Client: My target is an HTH merR-type domain-containing protein from Bacillales: MESKVMSIGVVCELTGLTERQIRYYEERKLIFPERTKGGNRRYSFEDVKIIQEIHQKMQEGFNTFELKELNKTKKQRCTPIFR

My starting design is a 94-residue minibinder: SDKENTTYRSFNYKIDDKSTALIDMALDKNGEILQMHVNVDGGFDKMIEIVRDELIKKGYKPKLDVEEDKDEKKAVFNFKGGVVTIVYYYPENQ

A model of the two together, with the target as the first chain:
Amino acid sequence: MESKVMSIGVVCELTGLTERQIRYYEERKLIFPERTKGGNRRYSFEDVKIIQEIHQKMQEGFNTFELKELNKTKKQRCTPIFR
Amino acid sequence: SDKENTTYRSFNYKIDDKSTALIDMALDKNGEILQMHVNVDGGFDKMIEIVRDELIKKGYKPKLDVEEDKDEKKAVFNFKGGVVTIVYYYPENQ
């Protein structure tokens, strides 16, 4: 199910990443969580997969501007259903 | 892709004993700042001072806009040809 239901705390547990890292990926427009009426972030399992890919690439030495370029290529070949 | 004219840099910067910045930069082939994104875990005001002083020293004429909401505070330096953004995230339990 691709519904965005997981809190940022759950995503941190699943990925081993900090809230700061995950929010940075959002700030850099690499992920697009939904917001509840209270303003809380909600993520899907697809978002978790994307977050893990971003982290892996950054460990390999990519910066967020380079990753945005890869996302543009990925969009052209595989359109995300959330767009 | 227009990568041949853009250089990408990524590094950590120690603001003070308690605070670091995660910095991502996109530079043109002449080393001019196209975009710079700075994520800080503290020292927001100090990082603004550091960035402003450095931009002026390099000959830029930055215009600063600061905004804040319950989630974050953000400072944006706009100048001819480029932008620098500094962000601090409030912890979710504030």

How does it sit?

Consultant: It lays its strands across the target's helices. Binder Y8, A26 and Q35 gather around target F65, while binder D24 hydrogen-bonds to target Y24 and T64. Binder H37, N39 and Y89 cover the target helix carrying R20, R23, Y24 and E27. All structures and binding outcomes here are computed, with no measurement to confirm them.

Client: Binder E72, on strand 5, has no steady target contact. Is the predicted effect of E72V on affinity positive, negative, or null?

Consultant: Negative. Valine finds no partner either, and binder Y89 loses its packing against target R20, so the cost may be indirect.

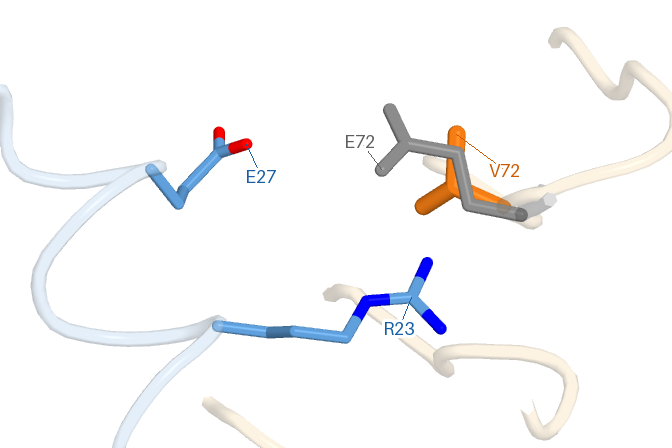
E72V near target R23 and E27, with the old side chain gray, the new one orange and target residues blue. These views use one predicted model apiece and draw its polar contacts as dashes; some don't hold up in repeat predictions, and the text doesn't count them.

Client: Binder loop residue D71 makes a salt bridge with target R35 and a backbone hydrogen bond to R23. What would you anticipate from D71S?

Consultant: Essentially no change in predicted binding. Serine keeps the backbone bond and gives up the bridge, which suggests that the bridge adds little.

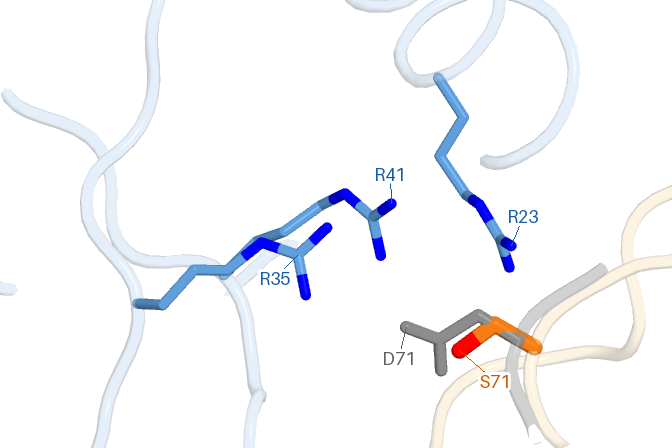
D71S with target R23, R35 and R41.

Client: Binder E92, in a loop, sits near the like charge of target E19. Does E92H weaken predicted binding?

Consultant: Yes, it does. Removing a repulsion might seem helpful, but this mutant cannot be placed reliably, so its contacts offer no explanation.

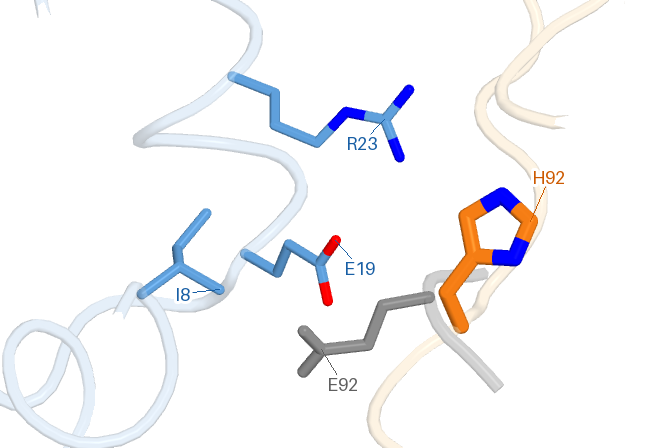
E92H with target I8, E19 and R23.

Client: Binder H37, on strand 3, rests against target Y24, E27 and R28. Is H37Y expected to outperform the running best?

Consultant: Yes, it is, and the change is carried forward. Tyrosine keeps those contacts and also reaches target F65. Its larger ring probably helps by spanning the two helical patches.

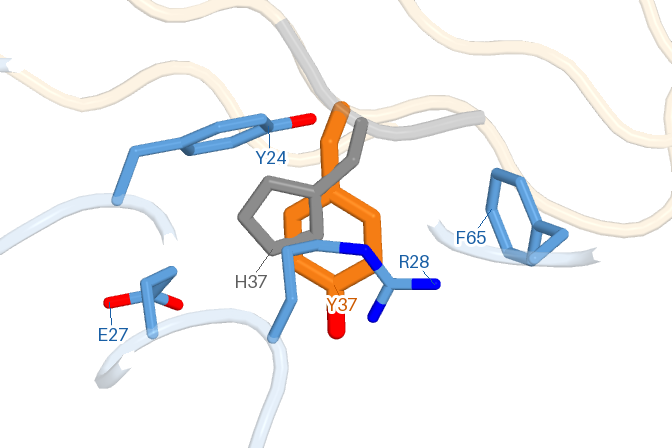
H37Y with target Y24, E27, R28 and F65.

Client: Binder Q35, on the same strand, leans on target F65. Judge Q35V: does predicted binding drop?

Consultant: Yes, it drops sharply, and no dependable pose emerges. Valine is short and branches near the backbone, so it may fit poorly against that ring.

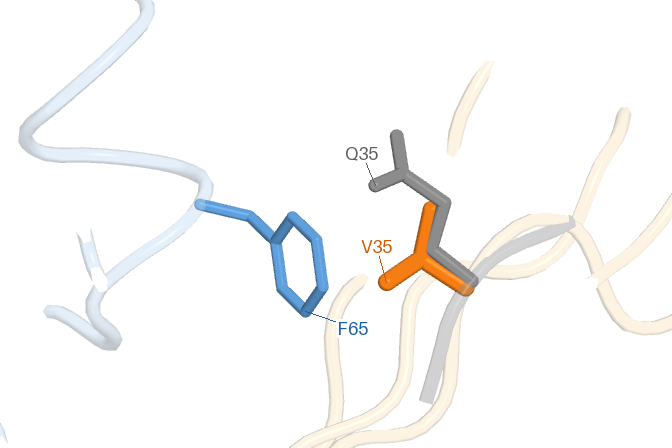
Q35V laid onto the earlier design's pose, with target F65.

Client: Binder loop residue P91 only grazes target E19 and R23. Compared with the running best, does P91D improve binding?

Consultant: No, predicted binding declines. Aspartate puts a negative charge beside target E19. Some contacts form elsewhere, but binder T20, N39 and D41 lose polar links to target R20. Repulsion and a looser loop could both contribute.

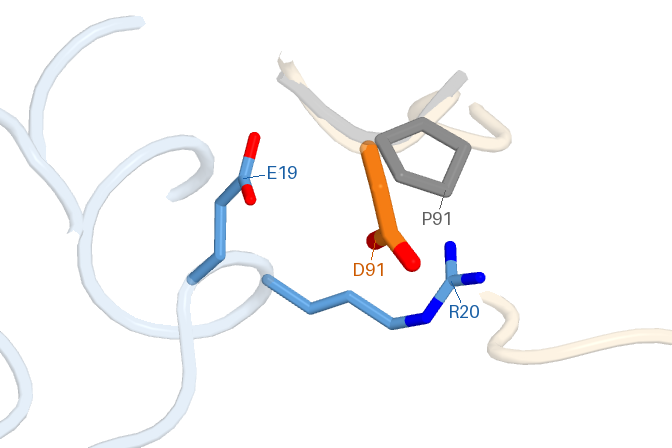
P91D with target E19 and R20.

Client: The side chain of binder M25, on strand 2, just brushes target N63 and F65. Is the effect of M25V positive, negative, or null?

Consultant: Null, as modelled. Valine touches them just as lightly. This position bonds to target N63 through its backbone, which may explain the tolerance.

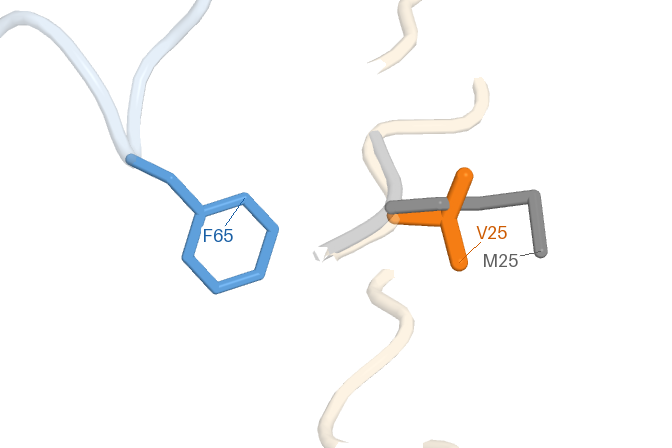
M25V with target F65.

Client: In the running best, binder E72 lies near the like-charged target E27. What would you anticipate from E72P?

Consultant: A predicted decline. Proline skims target R23, binder D71 switches its salt bridge from target R35 to R23, and binder T20 and D41 lose links to target R20. As with valine, replacing this glutamate seems to disturb contacts elsewhere.

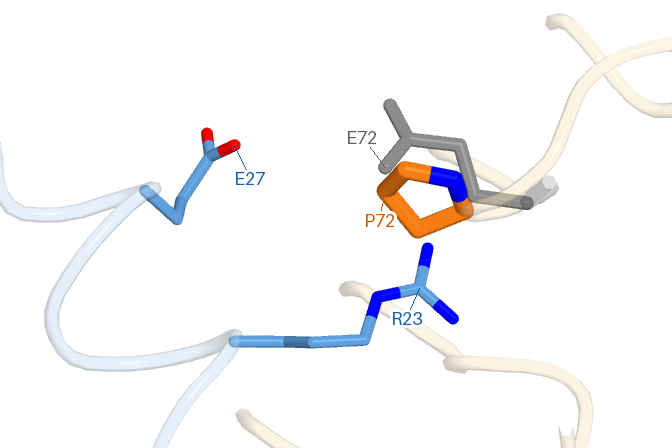
E72P with target R23 and E27.

Client: The binder's terminal Q94 touches and hydrogen-bonds to target N40. Does Q94D weaken binding?

Consultant: No, predicted binding looks unaffected. Aspartate lies against target S7 and N40 and pairs with R42, but the hydrogen bond goes. It may be an even trade.

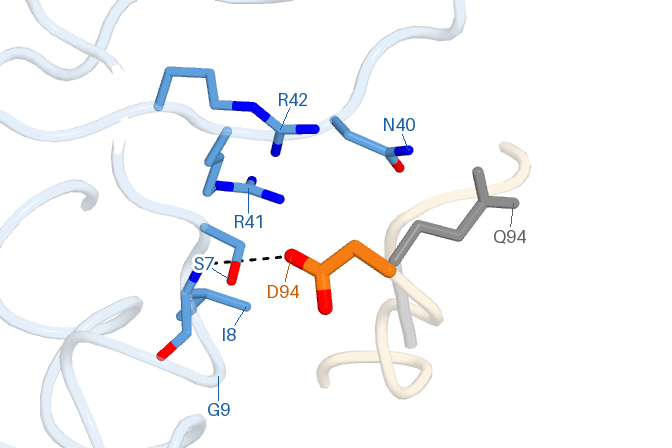
Q94D with target S7, N40, R42 and their neighbours.

Client: Binder loop residue D41 lies against target R20 and forms a salt bridge with it. Is it correct that D41E outperforms the running best?

Consultant: Incorrect; it is predicted to underperform. Glutamate still touches R20 but loses the bridge, and binder T20, N39 and Y89 lose hydrogen bonds. The charge is unchanged, so the extra length is the likely problem.

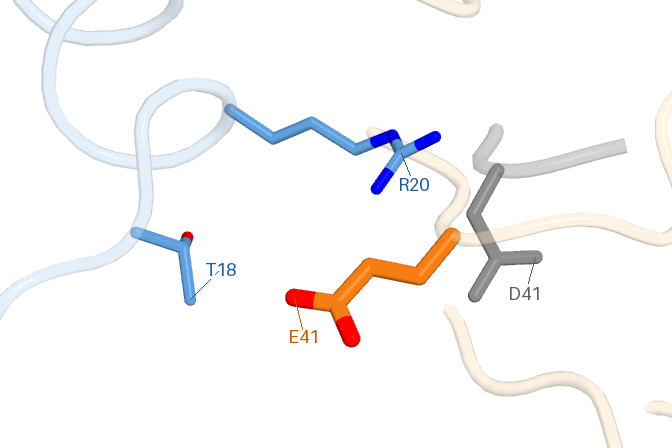
D41E with target T18 and R20.

Client: Back to binder Q35, against target F65. Judge Q35L: does binding drop?

Consultant: Yes, in the prediction it drops. Leucine still meets F65, so lost contact doesn't explain it. Like valine it is branched, and that shape may suit the site poorly.

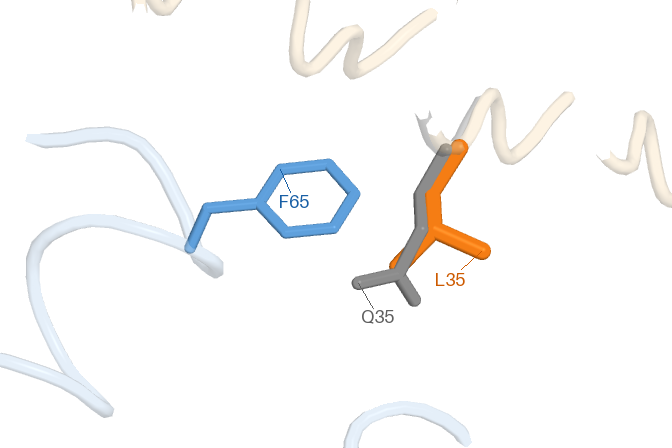
Q35L with target F65.

Client: Binder L22, on strand 2, contacts target Y24. Does L22F improve on the running best?

Consultant: Yes, predicted binding improves, and L22F joins H37Y. Phenylalanine keeps target Y24 and extends to M58, probably filling that hydrophobic patch more fully. Binder D24 and N39 also gain packing against target N63 and R20, respectively.

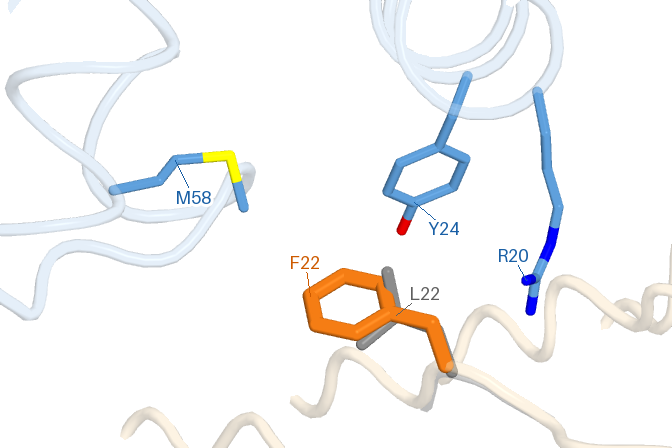
L22F with target R20, Y24 and M58.

Client: Binder V40, on strand 3, hardly reaches target R20. Is the computed effect of V40W positive, negative, or null?

Consultant: Negative. Tryptophan makes no more contact than valine. Binder E72 gains a bridge to target R23, but binder K3, Y8 and T20 lose contacts, so the bulk may shift the fit.

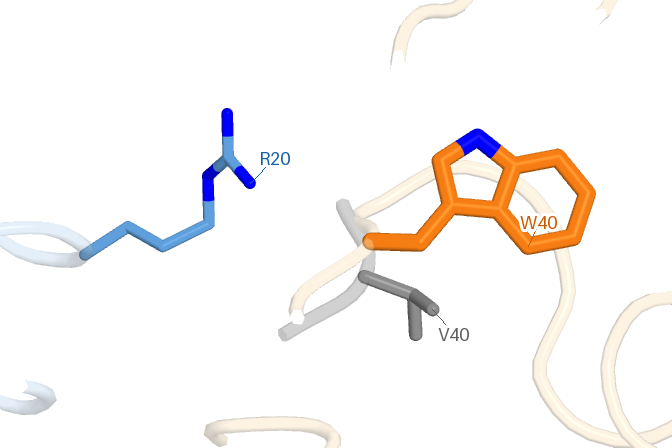
V40W with target R20.

Client: Binder loop residue K3 forms a salt bridge with target E69. What would you anticipate from K3R?

Consultant: Essentially no change in predicted affinity. Arginine preserves the bridge and adds packing against E69, apparently to little effect.

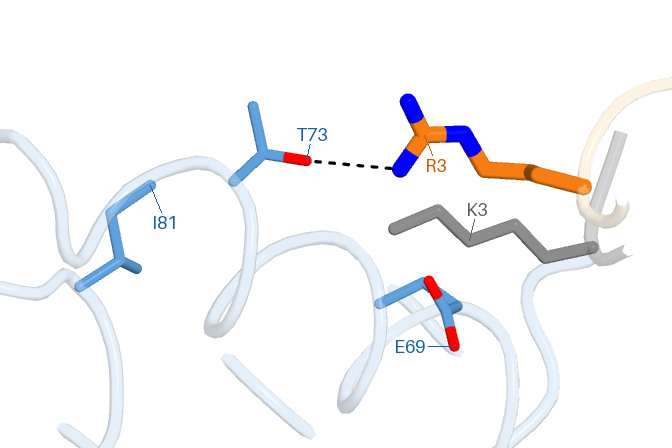
K3R with target E69, T73 and I81.

Client: Binder Y89, on strand 6, lies across target R20, R23 and Y24 and hydrogen-bonds to the R23 backbone. Does Y89K weaken predicted binding?

Consultant: Yes, severely. The mutant's placement is too uncertain to read contacts from. Lysine removes a broad ring and would bring positive charge near two arginines, and either could be costly.

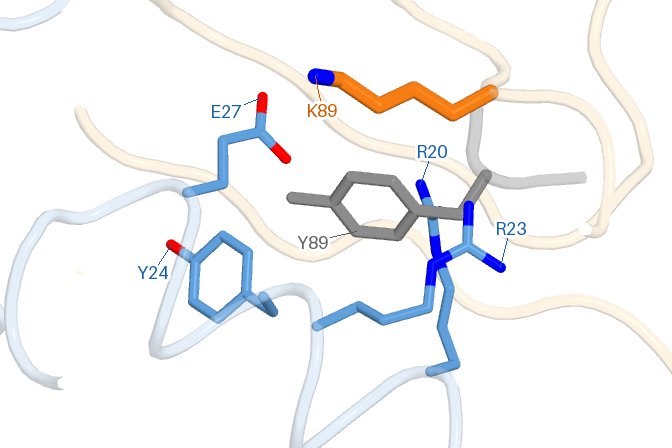
Y89K with target R20, R23, Y24 and E27.

Client: Binder Y37 touches target Y24, E27, R28 and F65. Is it correct that Y37E outperforms the running best?

Consultant: Incorrect; its predicted binding is weaker. Glutamate still reaches target Y24, R28 and F65 but sits near the negative E27, while binder F22 loses target Y24 and M58. Repulsion and the missing ring are plausible causes.

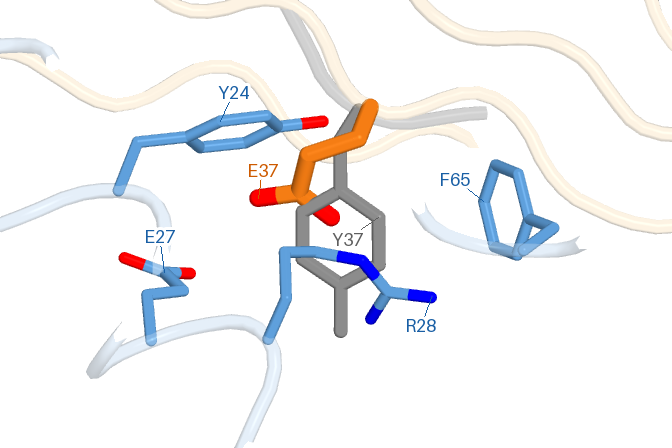
Y37E with target Y24, E27, R28 and F65.

Client: Binder Q35 still rests on target F65. Judge Q35M: does predicted binding drop?

Consultant: No, it holds steady. Methionine keeps the contact. It shares glutamine's slender, flexible reach, unlike valine or leucine, so shape seems to matter more here than polarity.

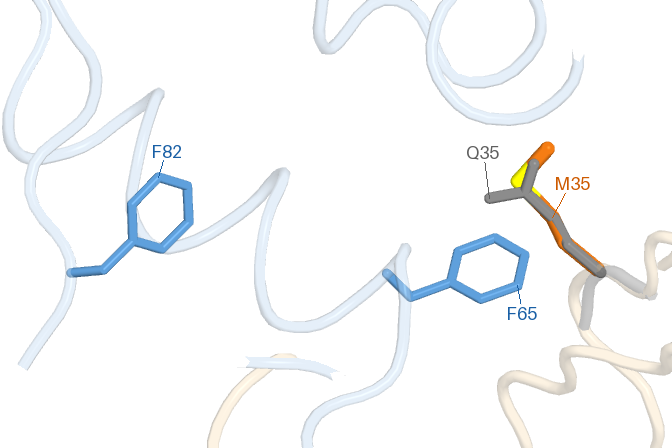
Q35M with target F65 and F82.

Client: Returning to binder K3 and its bridge to target E69, does K3N improve on the running best?

Consultant: No, predicted binding is on a par. Asparagine makes no lasting target contact. Together with the arginine mutant, that suggests the bridge is dispensable.

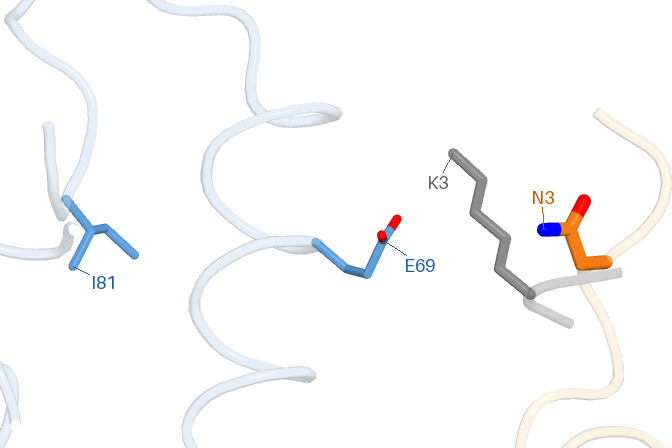
K3N with target E69 and I81.

Client: Binder V87, on strand 6, has no steady target contact in the running best. Is the predicted effect of V87L positive, negative, or null?

Consultant: Positive, so the change is kept. The longer leucine reaches target Y24 and E27. That packing apparently outweighs the loss of hydrogen bonds from binder T20 and N39 to target R20, and of binder Y37's contact with target E27.

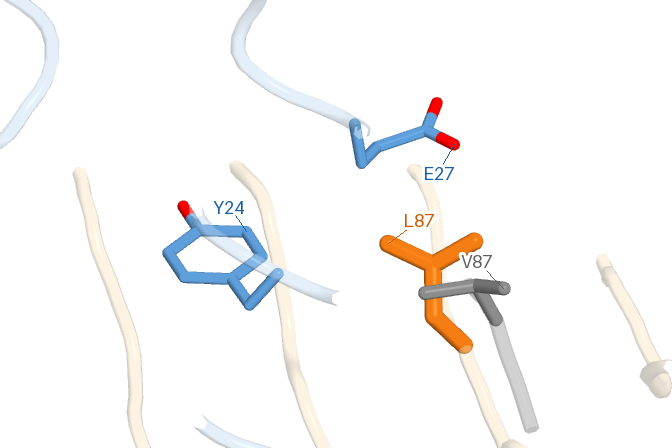
V87L with target Y24 and E27.

Client: Which design is best overall?

Consultant: The one combining H37Y, L22F and V87L. It is predicted to bind far better than the start, with a confidently modelled interface: SDKENTTYRSFNYKIDDKSTAFIDMALDKNGEILQMYVNVDGGFDKMIEIVRDELIKKGYKPKLDVEEDKDEKKAVFNFKGGVVTILYYYPENQ

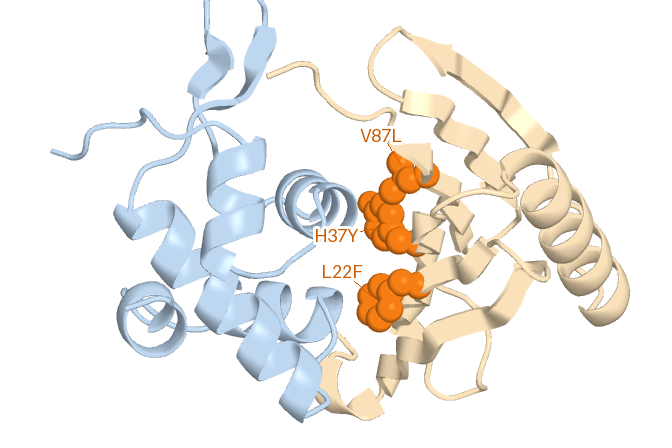
The final complex, with the target pale blue, the binder pale orange and side chains that differ from the start as orange spheres.

Client: What does this target want from a binder?

Consultant: The predictions favor fuller aromatic and hydrophobic packing around target Y24. Binder F22, Y37 and L87 all touch it, while extending to target M58, F65 and E27, respectively. They also favor keeping tyrosine at binder 89, the short aspartate at 41 beside target R20, and glutamine or methionine at 35 against target F65. Binder Y8, D24 and A26 complete the patch around F65, though no mutant tests them.

Binder positions 3, 25, 71 and 94 tolerate the changes tried, and peripheral salt bridges appear to count for little. The predictions argue against acids at binder 37 or 91 near the target's glutamates, lysine at 89 near its arginines, valine or leucine at 35, and tryptophan at 40. They also favor retaining binder E72 and E92, even though each can sit near a like charge.